# Covering a Helical Face of a Mycobacterial WXG100 Protein

The surface to cover is a helical face of the target, a protein of the WXG100 family from Mycobacteriaceae. It mixes charged side chains of both signs with polar ones and small nonpolar patches. The binder is an antibody Fv, whose VH and VL share this face. Both the complexes and the verdicts on them are computed: a model builds each interface and a score predicts its binding, with nothing measured.

Target sequence: MASSNNLKVGPDDLRATSHTIRGLIDEFNGTMQHYLTTTQNLAGAGGWTGPASVANLASSEDIHRAQTNLTTRWTSLCDQIDAAAAHYEEQERVNAQRHAAVGHA

Starting binder sequence: VH: QVQLQESGPGLVKPSQTLSLTCTVSGYSSTSGVYWNWIRQHPGKGLEWIGYIQKNGLTSYNPSLKSRVTISRDTSKNQFSLKLSSVTAADTAVYYCARKESLSDYWGQGTLVTVSS VL: DVVMTQSPLSLPVTLGQPASISCRSSQSLIFLNSSFGLEWFQQRPGQSPRLLIYGASYRASGVPDRFSGSGSGTDFTLKISRVEAEDVGVYYCYQRFDVPFTFGQGTKLEIK

Backbone model:
Amino acid sequence: MASSNNLKVGPDDLRATSHTIRGLIDEFNGTMQHYLTTTQNLAGAGGWTGPASVANLASSEDIHRAQTNLTTRWTSLCDQIDAAAAHYEEQERVNAQRHAAVGHA
Amino acid sequence: QVQLQESGPGLVKPSQTLSLTCTVSGYSSTSGVYWNWIRQHPGKGLEWIGYIQKNGLTSYNPSLKSRVTISRDTSKNQFSLKLSSVTAADTAVYYCARKESLSDYWGQGTLVTVSS
Amino acid sequence: DVVMTQSPLSLPVTLGQPASISCRSSQSLIFLNSSFGLEWFQQRPGQSPRLLIYGASYRASGVPDRFSGSGSGTDFTLKISRVEAEDVGVYYCYQRFDVPFTFGQGTKLEIK
Repeated sequence: MASSNNLKVGPDDLRATSHTIRGLIDEFNGTMQHYLTTTQNLAGAGGWTGPASVANLASSEDIHRAQTNLTTRWTSLCDQIDAAAAHYEEQERVNAQRHAAVGHA
Repeated sequence: QVQLQESGPGLVKPSQTLSLTCTVSGYSSTSGVYWNWIRQHPGKGLEWIGYIQKNGLTSYNPSLKSRVTISRDTSKNQFSLKLSSVTAADTAVYYCARKESLSDYWGQGTLVTVSS
Repeated sequence: DVVMTQSPLSLPVTLGQPASISCRSSQSLIFLNSSFGLEWFQQRPGQSPRLLIYGASYRASGVPDRFSGSGSGTDFTLKISRVEAEDVGVYYCYQRFDVPFTFGQGTKLEIK
């Protein structure tokens, strides 16, 4: 059985990879959103006051920014994979048209 | 076929909160999609306000962060913008937009005027 | 913040002639050896913005092949090989590399 399809990677394989990575990004974001929501509730609605509350909000801001940067970077990877799939399909379409045109005079 | 439509008051008084809703139709759920608010000042360019993701994660333009809230109502296929303490500088056409990997979809835009 | 600077801001063009719009970023826009987060938008009069180019050089679906994008890092160019009447509008470059995501000032293309 084949453990790799490195000679026959096609656009559908690329899109499947992109979809998988996007799922992992969503899973991480869901976990971090629960943390951020809990922290916001404790700091705002839950009655936190004073320096500890301010320090916790600053830490939550840092986590939020880190999560946003991670999402931006990994989404860019997924978008690049999707663009490669689209480019591969366009190249195959152009090649098929050139062969059809040569085949008819 | 994804379609987006902005709705909300066209006139808001200074110091009040601007509140807009984007209604999404034709959407089939996918991961990695971003729901944006973008505005365009009269005779000027475009400014990104922020986004919300399917899981509720938000990111805001730091220039607006203290005044902006973006939220989702999944039961109504809607996401909303609230911008507090508005001034005349917040007068703009407000767009909602759905960003996909290689394409995007924009609402038609709604003018919000901040005036006494 | 990444500042996106377009040139020119006003671009009168004769029908059928080429047009070129420059966009320069205040920071290098490279991730995984690609400027993929660089996009170009068209906004026709009275309409919402429309994606023209993604990944600096790929045409979005339905965009005529007279539009092309090029560049990497800090310098990017949108070209229209033959301007048509329907191309009147404002063109924006846009970066999705770093939050806040930012647009250029816009280039108003007009037929002279």

Numbering is sequential along each chain. At the start, VH reaches target residues from Arg22 to Ala83, while VL sits over the stretch from Thr72 to Ala83. Each design alters the parent sequence, meaning the best so far. A design predicted to be better becomes the new parent sequence; otherwise its swaps are dropped.

## VH Ser31Ile and VH Asn55Leu

Are VH Ser31Ile, in CDR-H1, and VH Asn55Leu, in CDR-H2, predicted to be harmful or helpful to the complex with the target?

Result: Helpful, by prediction, so both swaps carry forward. Ser31 rests on the target's Arg22; Ile31 covers His19 as well. Asn55 has only marginal contact, whereas Leu55 packs against Gly30. The larger nonpolar side chains probably bury more surface, though the pair cannot be separated.

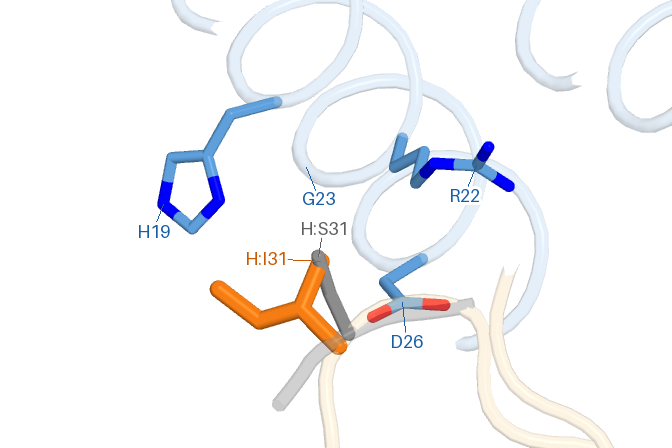
Close-up of VH Ser31Ile (old side chain gray, new one orange, target residues blue), with His19, Arg22, Gly23 and Asp26 of the target. In every panel, a dashed line is a polar contact in that particular model; the text follows the consensus of the predictions, so the two can differ.

## VH Tyr34Ser and VL Tyr54Arg

Is the variant with VH Tyr34Ser, in CDR-H1, and VL Tyr54Arg, in the framework, worth pursuing for binding?

Result: No, it is predicted to bind far worse. VH Tyr34 packs on the target's Thr75 and hydrogen-bonds to it; Ser34 keeps no steady contact. VL position 54 is peripheral before and after. Losing the large aromatic side chain of Tyr34 is a likely cause, but the swaps are tested only together.

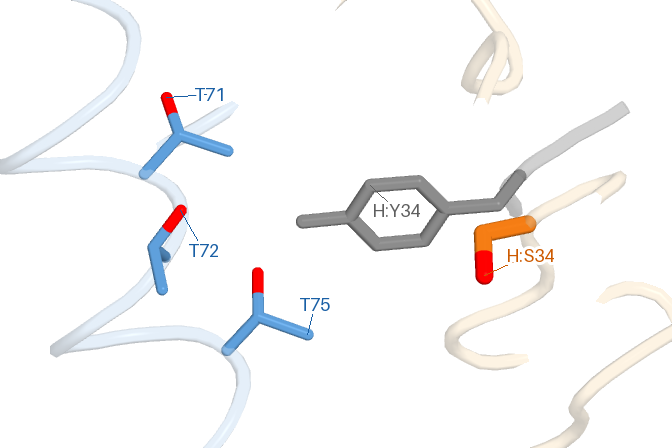
Close-up of VH Tyr34Ser, with Thr71, Thr72 and Thr75 of the target.

## VH Lys54Ser

Which direction does the predicted affinity for the target move with VH Lys54Ser, in CDR-H2?

Result: Upward, and this swap joins the parent sequence. Lys54 packs on the target's Asp26 without a recorded salt bridge. Ser54 still packs there and adds a hydrogen bond, and neighboring VH Gln53 also gains one to Asp26. A small polar side chain seems to suit this spot, and here a single swap accounts for the gain.

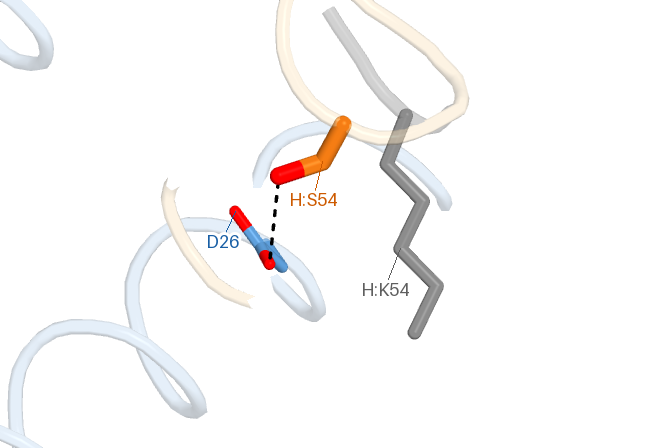
Close-up of VH Lys54Ser, with Asp26 of the target.

## VH Leu102Tyr and VL Leu32Met

Are VH Leu102Tyr, in CDR-H3, and VL Leu32Met, in CDR-L1, predicted to be harmful or helpful to the complex?

Result: Harmful, with a large predicted loss. VH Leu102 packs across the target's Asp79, Asp82 and Ala83; Tyr102 keeps only Asp82. VL Leu32 packs on Leu77, a contact Met32 does not hold. Both swaps give up nonpolar packing, which may explain the drop without showing which matters more.

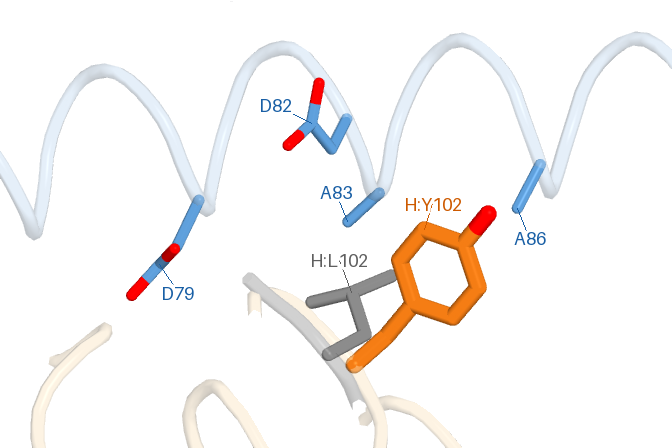
Close-up of VH Leu102Tyr, with Asp79, Asp82, Ala83 and Ala86 of the target.

## VH Gln53Tyr, VH Leu57Tyr and VH Leu102Asn

Is the variant with VH Gln53Tyr and VH Leu57Tyr, both in CDR-H2, and VH Leu102Asn, in CDR-H3, worth pursuing for binding?

Result: No, it is predicted to bind far worse, despite many new contacts. Tyr53 trades hydrogen bonds to the target's Asp26 and Asn29 for packing on Ile25, Asp26, Thr71 and Thr75. Tyr57 gains hydrogen bonds to His64 and Thr68. Asn102, however, loses all steady contact, perhaps because a polar side chain replaces a nonpolar one. More contacts need not mean a better prediction.

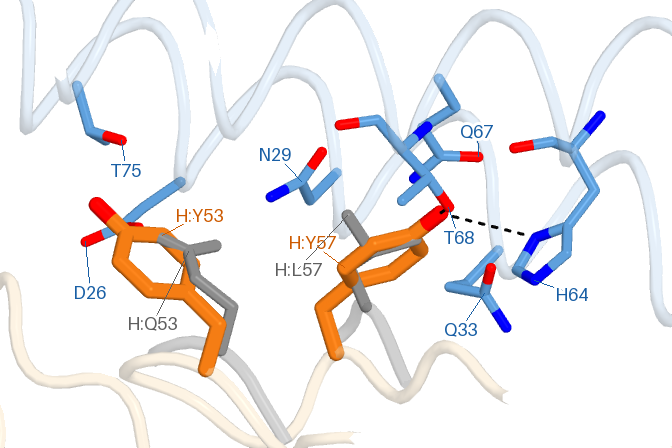
Close-up of VH Gln53Tyr and VH Leu57Tyr, with Asp26, Asn29, Gln33, His64, Gln67, Thr68 and Thr75 of the target.

## VH Gln53Glu, VL Phe36Leu and VL Tyr58Ser

Which direction does the predicted affinity move with VH Gln53Glu, in CDR-H2, VL Phe36Leu, in CDR-L1, and VL Tyr58Ser, in CDR-L2?

Result: Downward, and far. Gln53 hydrogen-bonds to the target's Asp26 and Asn29; Glu53 instead places a negative charge near negative Asp26, a plausible source of repulsion. VL Leu36 gives up Asp79 and Ala83 for Ser76 and Leu77, while Ser58 gains a hydrogen bond to Gln80. The whole pose shifts, so no single swap can be blamed.

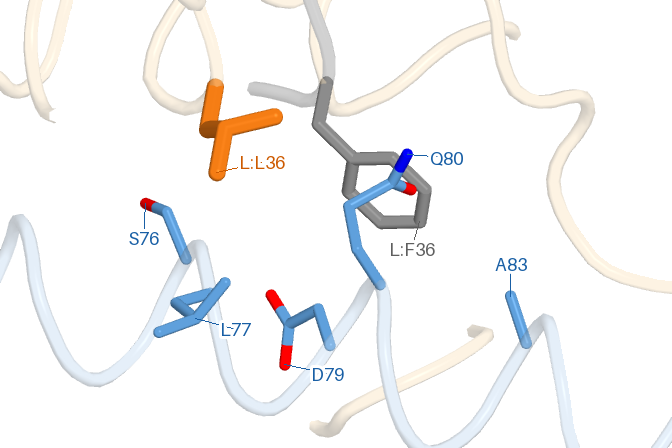
Close-up of VL Phe36Leu, with Ser76, Leu77, Asp79, Gln80 and Ala83 of the target.

## VH Ile31Gln, VL Leu32Met and VL Arg96Tyr

Are VH Ile31Gln, in CDR-H1, VL Leu32Met, in CDR-L1, and VL Arg96Tyr, in CDR-L3, predicted to be harmful or helpful to the complex?

Result: Harmful, by prediction. Gln31 leaves the target's His19 but gains a hydrogen bond to the backbone of Gly23. VL Met32 again holds no steady contact. VL Arg96 forms a salt bridge with Asp79, which Tyr96 reduces to a hydrogen bond. Losing that charge pairing may contribute, but the three effects stay entangled.

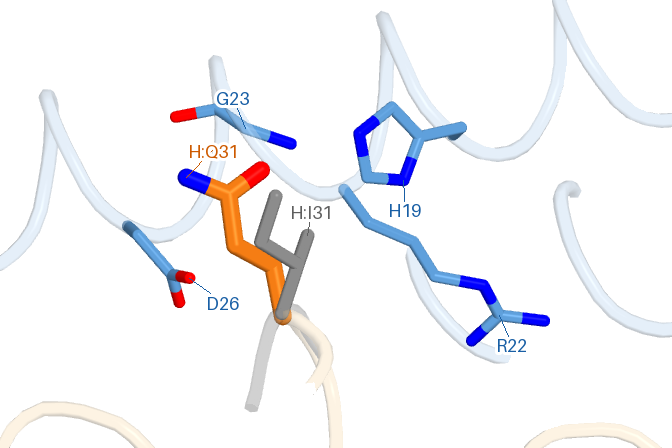
Close-up of VH Ile31Gln, with His19, Arg22, Gly23 and Asp26 of the target.

## VH Leu57His and VH Thr58Ile

Is the variant with VH Leu57His and VH Thr58Ile, neighbors in CDR-H2, worth pursuing for binding?

Result: No, it is predicted to bind worse. His57 keeps packing on the target's Asn29 and Gln67 and adds hydrogen bonds to Gln67 and Thr68, but leaves Thr71. At position 58, the backbone hydrogen bond to His64 disappears. The smaller nonpolar contribution at position 57 may matter, though the pair does not isolate it.

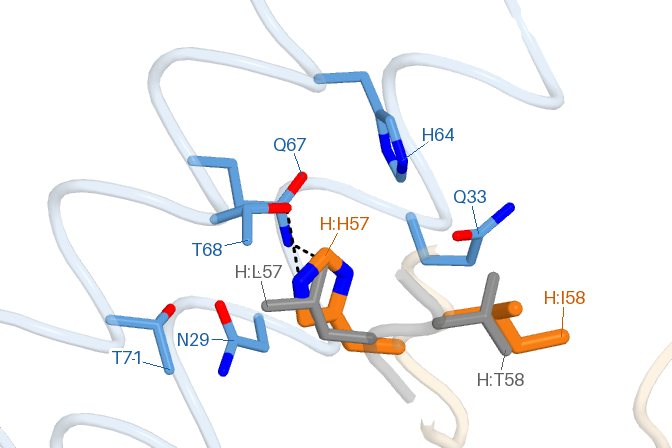
Close-up of VH Leu57His and VH Thr58Ile, with Asn29, Gln33, His64, Gln67, Thr68 and Thr71 of the target.

## VH Ser54Leu, VL Phe31Met and VL Asp98Ser

Which direction does the predicted affinity move with VH Ser54Leu, in CDR-H2, VL Phe31Met, in CDR-L1, and VL Asp98Ser, in CDR-L3?

Result: Downward, by a large step. In the parent sequence, VH Ser54 hydrogen-bonds to the target's Asp26, VL Phe31 packs on Arg73 and Ser76, and VL Asp98 forms a salt bridge with Arg73. The model cannot place this variant reliably, so its new contacts are unknown. Uncharged Ser98 cannot replace that salt bridge, which may be part of the problem.

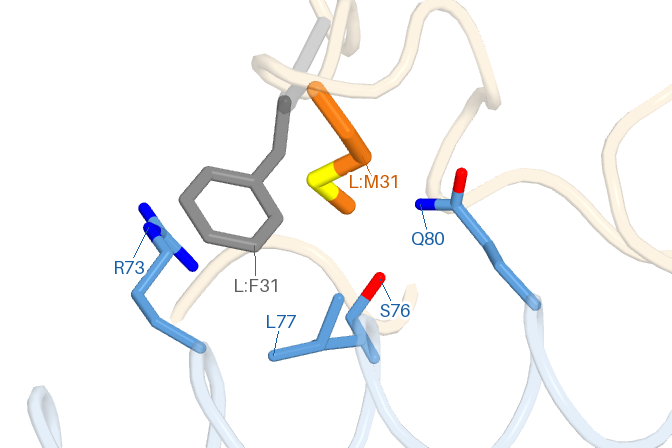
Close-up of VL Phe31Met, the variant laid onto the earlier design's pose, with Arg73, Ser76, Leu77 and Gln80 of the target.

## VH Tyr51Ile

Is VH Tyr51Ile, in CDR-H2, predicted to be harmful or helpful to the complex?

Result: Harmful, by prediction, and this swap stands alone. Yet Tyr51 has only marginal contact with the target's Thr68, and Ile51 is similarly marginal against Thr68 and Thr72. Changes appear nearby: VH Gly32 and Gln53 lose hydrogen bonds to Asp26. The direct contacts of position 51 do not explain the result.

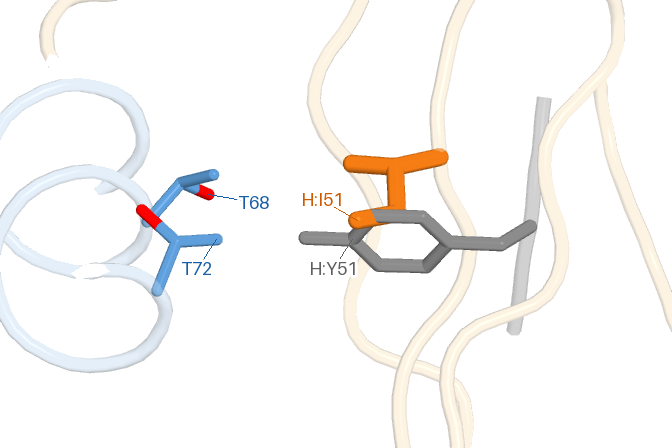
Close-up of VH Tyr51Ile, with Thr68 and Thr72 of the target.

## VH Leu102Glu

Is the VH Leu102Glu variant, changed in CDR-H3, worth pursuing for binding?

Result: No, it is predicted to bind far worse, from one swap. Leu102 packs on the target's Asp79, Asp82 and Ala83, while Glu102 has no steady contact. A negative side chain is probably a poor match for a patch containing two aspartates. A new salt bridge from VH Lys99 to Asp79 does not rescue the prediction.

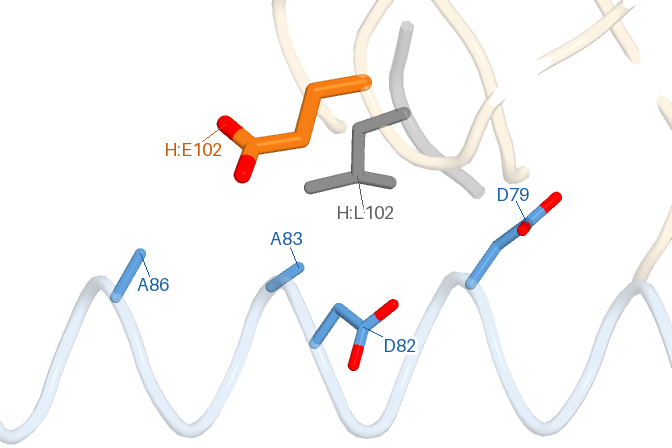
Close-up of VH Leu102Glu, with Asp79, Asp82, Ala83 and Ala86 of the target.

## VL Arg96Ser and VL Phe97Tyr

Which direction does the predicted affinity move with VL Arg96Ser and VL Phe97Tyr, both in CDR-L3?

Result: Downward, and far. Arg96 gives up its salt bridge with the target's Asp79; Ser96 offers only a backbone hydrogen bond to Thr72. Tyr97 keeps the backbone hydrogen bond to Arg73 and adds packing there. The lost charge pairing is the likelier culprit, although the two swaps are not separated.

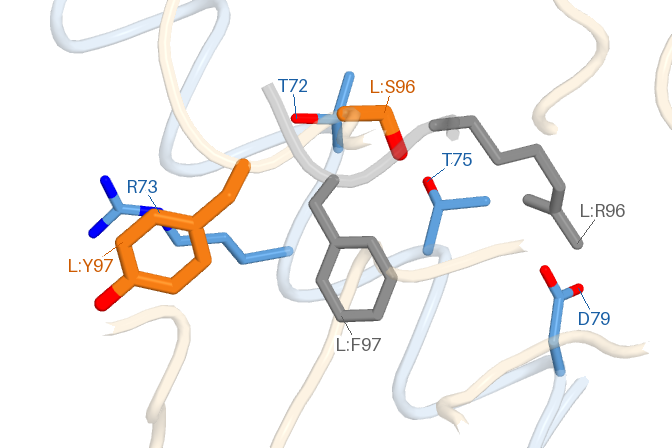
Close-up of VL Arg96Ser and VL Phe97Tyr, with Thr72, Arg73, Thr75 and Asp79 of the target.

## VH Tyr34Leu and VH Gln53His

Are VH Tyr34Leu, in CDR-H1, and VH Gln53His, in CDR-H2, predicted to be harmful or helpful to the complex?

Result: Harmful, with a large predicted loss. Leu34 loses both the packing and the hydrogen bond that Tyr34 makes with the target's Thr75. His53 keeps the hydrogen bonds to Asp26 and Asn29 and adds packing on Thr71. Leucine cannot hydrogen-bond through its side chain, which may count against it here.

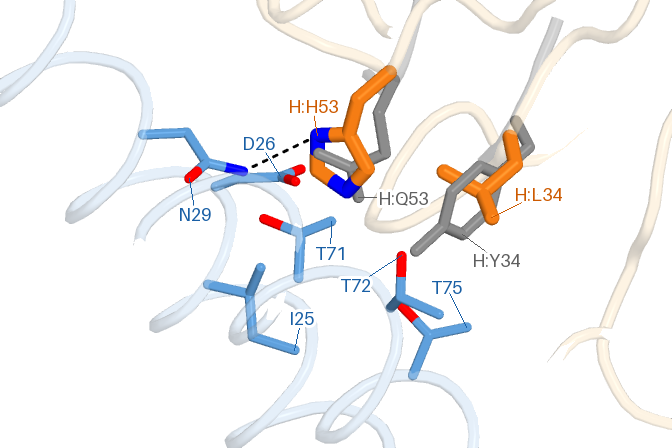
Close-up of VH Tyr34Leu and VH Gln53His, with Ile25, Asp26, Asn29, Thr71, Thr72 and Thr75 of the target.

## VL Phe31Trp and VL Tyr58Val

Is the variant with VL Phe31Trp, in CDR-L1, and VL Tyr58Val, in CDR-L2, worth pursuing for binding?

Result: No, it is predicted to bind worse. Trp31 stays on the target's Arg73 but exchanges Ser76 for Trp74. Position 58 remains marginal. Nearby, VL Leu32 loses Leu77 and VL Phe36 loses Asp79. The bulkier ring may disturb its neighbors, though the pair leaves this open.

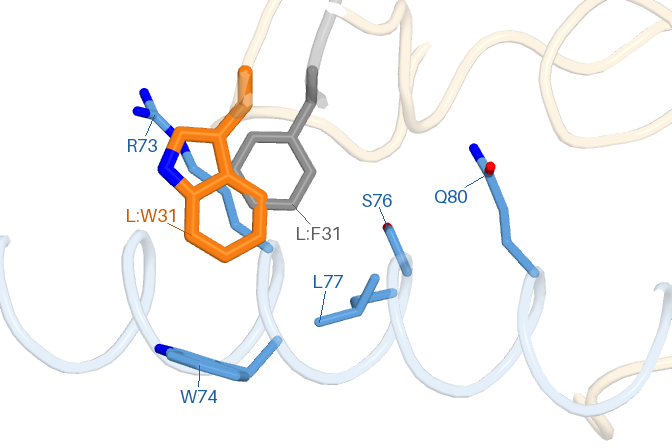
Close-up of VL Phe31Trp, with Arg73, Trp74, Ser76, Leu77 and Gln80 of the target.

## VH Ser101Gly

Which direction does the predicted affinity move with VH Ser101Gly, in CDR-H3?

Result: Nowhere; it stays about the same, and the parent sequence keeps Ser101. Serine hydrogen-bonds to the target's Arg22 and Asp82, while glycine, lacking a side chain to do so, has only marginal contact. VH Lys99 gains a salt bridge with Asp79, which may offset the loss.

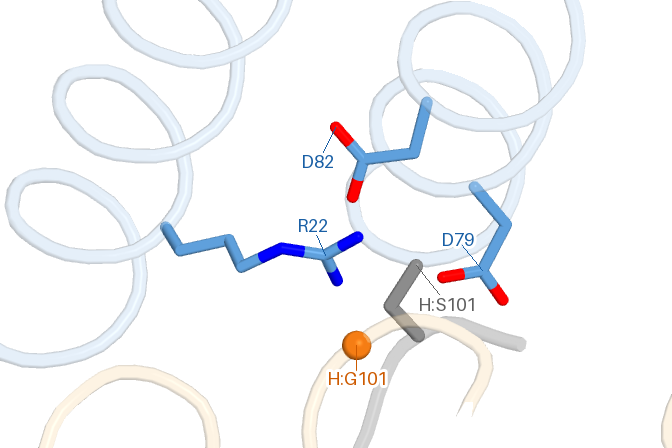
Close-up of VH Ser101Gly, with Arg22, Asp79 and Asp82 of the target.

## VH Leu55Ala, VH Asp104His and VL Gly37Asp

Are VH Leu55Ala, in CDR-H2, VH Asp104His, in CDR-H3, and VL Gly37Asp, in CDR-L1, predicted to be harmful or helpful to the complex?

Result: Helpful, by prediction, and all three swaps carry forward. Leu55 has no steady contact in the parent sequence, while Ala55 packs on the target's Asp26 and Asn29; a smaller side chain may fit better. VH position 104 touches nothing steadily either way. VL Asp37 hydrogen-bonds to Ser76 but lies near like-charged Asp79. VH Lys99 also pairs with Asp79. The gain belongs to the set.

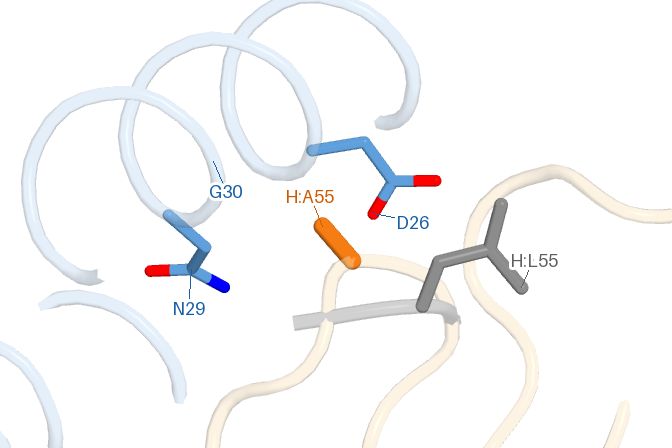
Close-up of VH Leu55Ala, with Asp26, Asn29 and Gly30 of the target.

## The Best Sequence

The last design is the overall best, predicted to bind far better than the start. It carries VH Ser31Ile, Lys54Ser, Asn55Ala and Asp104His, plus VL Gly37Asp.

Final binder sequence: VH: QVQLQESGPGLVKPSQTLSLTCTVSGYSSTIGVYWNWIRQHPGKGLEWIGYIQSAGLTSYNPSLKSRVTISRDTSKNQFSLKLSSVTAADTAVYYCARKESLSHYWGQGTLVTVSS VL: DVVMTQSPLSLPVTLGQPASISCRSSQSLIFLNSSFDLEWFQQRPGQSPRLLIYGASYRASGVPDRFSGSGSGTDFTLKISRVEAEDVGVYYCYQRFDVPFTFGQGTKLEIK

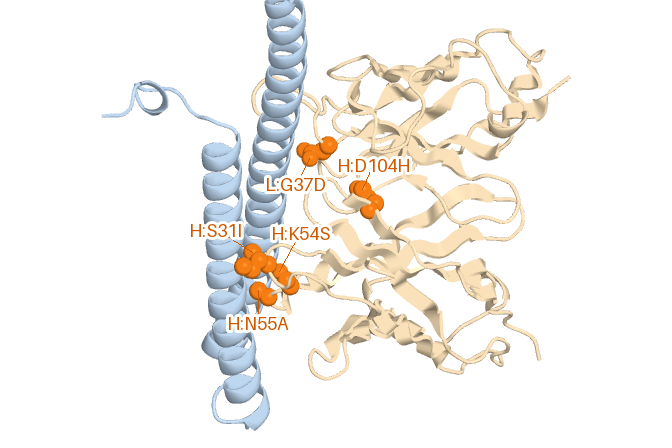
The whole final complex, target pale blue and binder pale orange, with side chains that differ from the start as orange spheres.

## What This Target Wants from a Binder

The predictions favor a nonpolar anchor at VH 102, over the target's Asp79, Asp82 and Ala83. Leucine serves there; Glu alone is far worse, and Tyr and Asn each fall in far worse sets. VH 34 favors tyrosine against Thr75, since Ser and Leu both appear in large losses, always with partners.

Around the target's Asp26, small or neutral polar side chains look best. Ser at VH 54 earns its place alone, and Gln at VH 53 outlasts Tyr, Glu and His, though none of those is tested singly. Ala at VH 55 and Ile at VH 31 arrive in improving sets, so their own shares are uncertain. VH 57 favors leucine over Tyr or His with similar doubt. Tyr51 deserves keeping for reasons its contacts do not reveal, while VH 101 tolerates glycine.

On VL, the predictions favor Arg96 facing the target's Asp79 and Asp98 facing Arg73, with Phe31, Leu32 and Phe36 supplying nonpolar cover. Replacements at all five occur only in losing combinations, so this is a pattern rather than proof.

What to avoid is an acidic side chain at VH 102, and probably at VH 53. That is not a ban on acids everywhere: VL Asp37 sits near Asp79 in the best design. Nor is contact count a safe guide, since designs that gain contacts can still be predicted to bind far worse.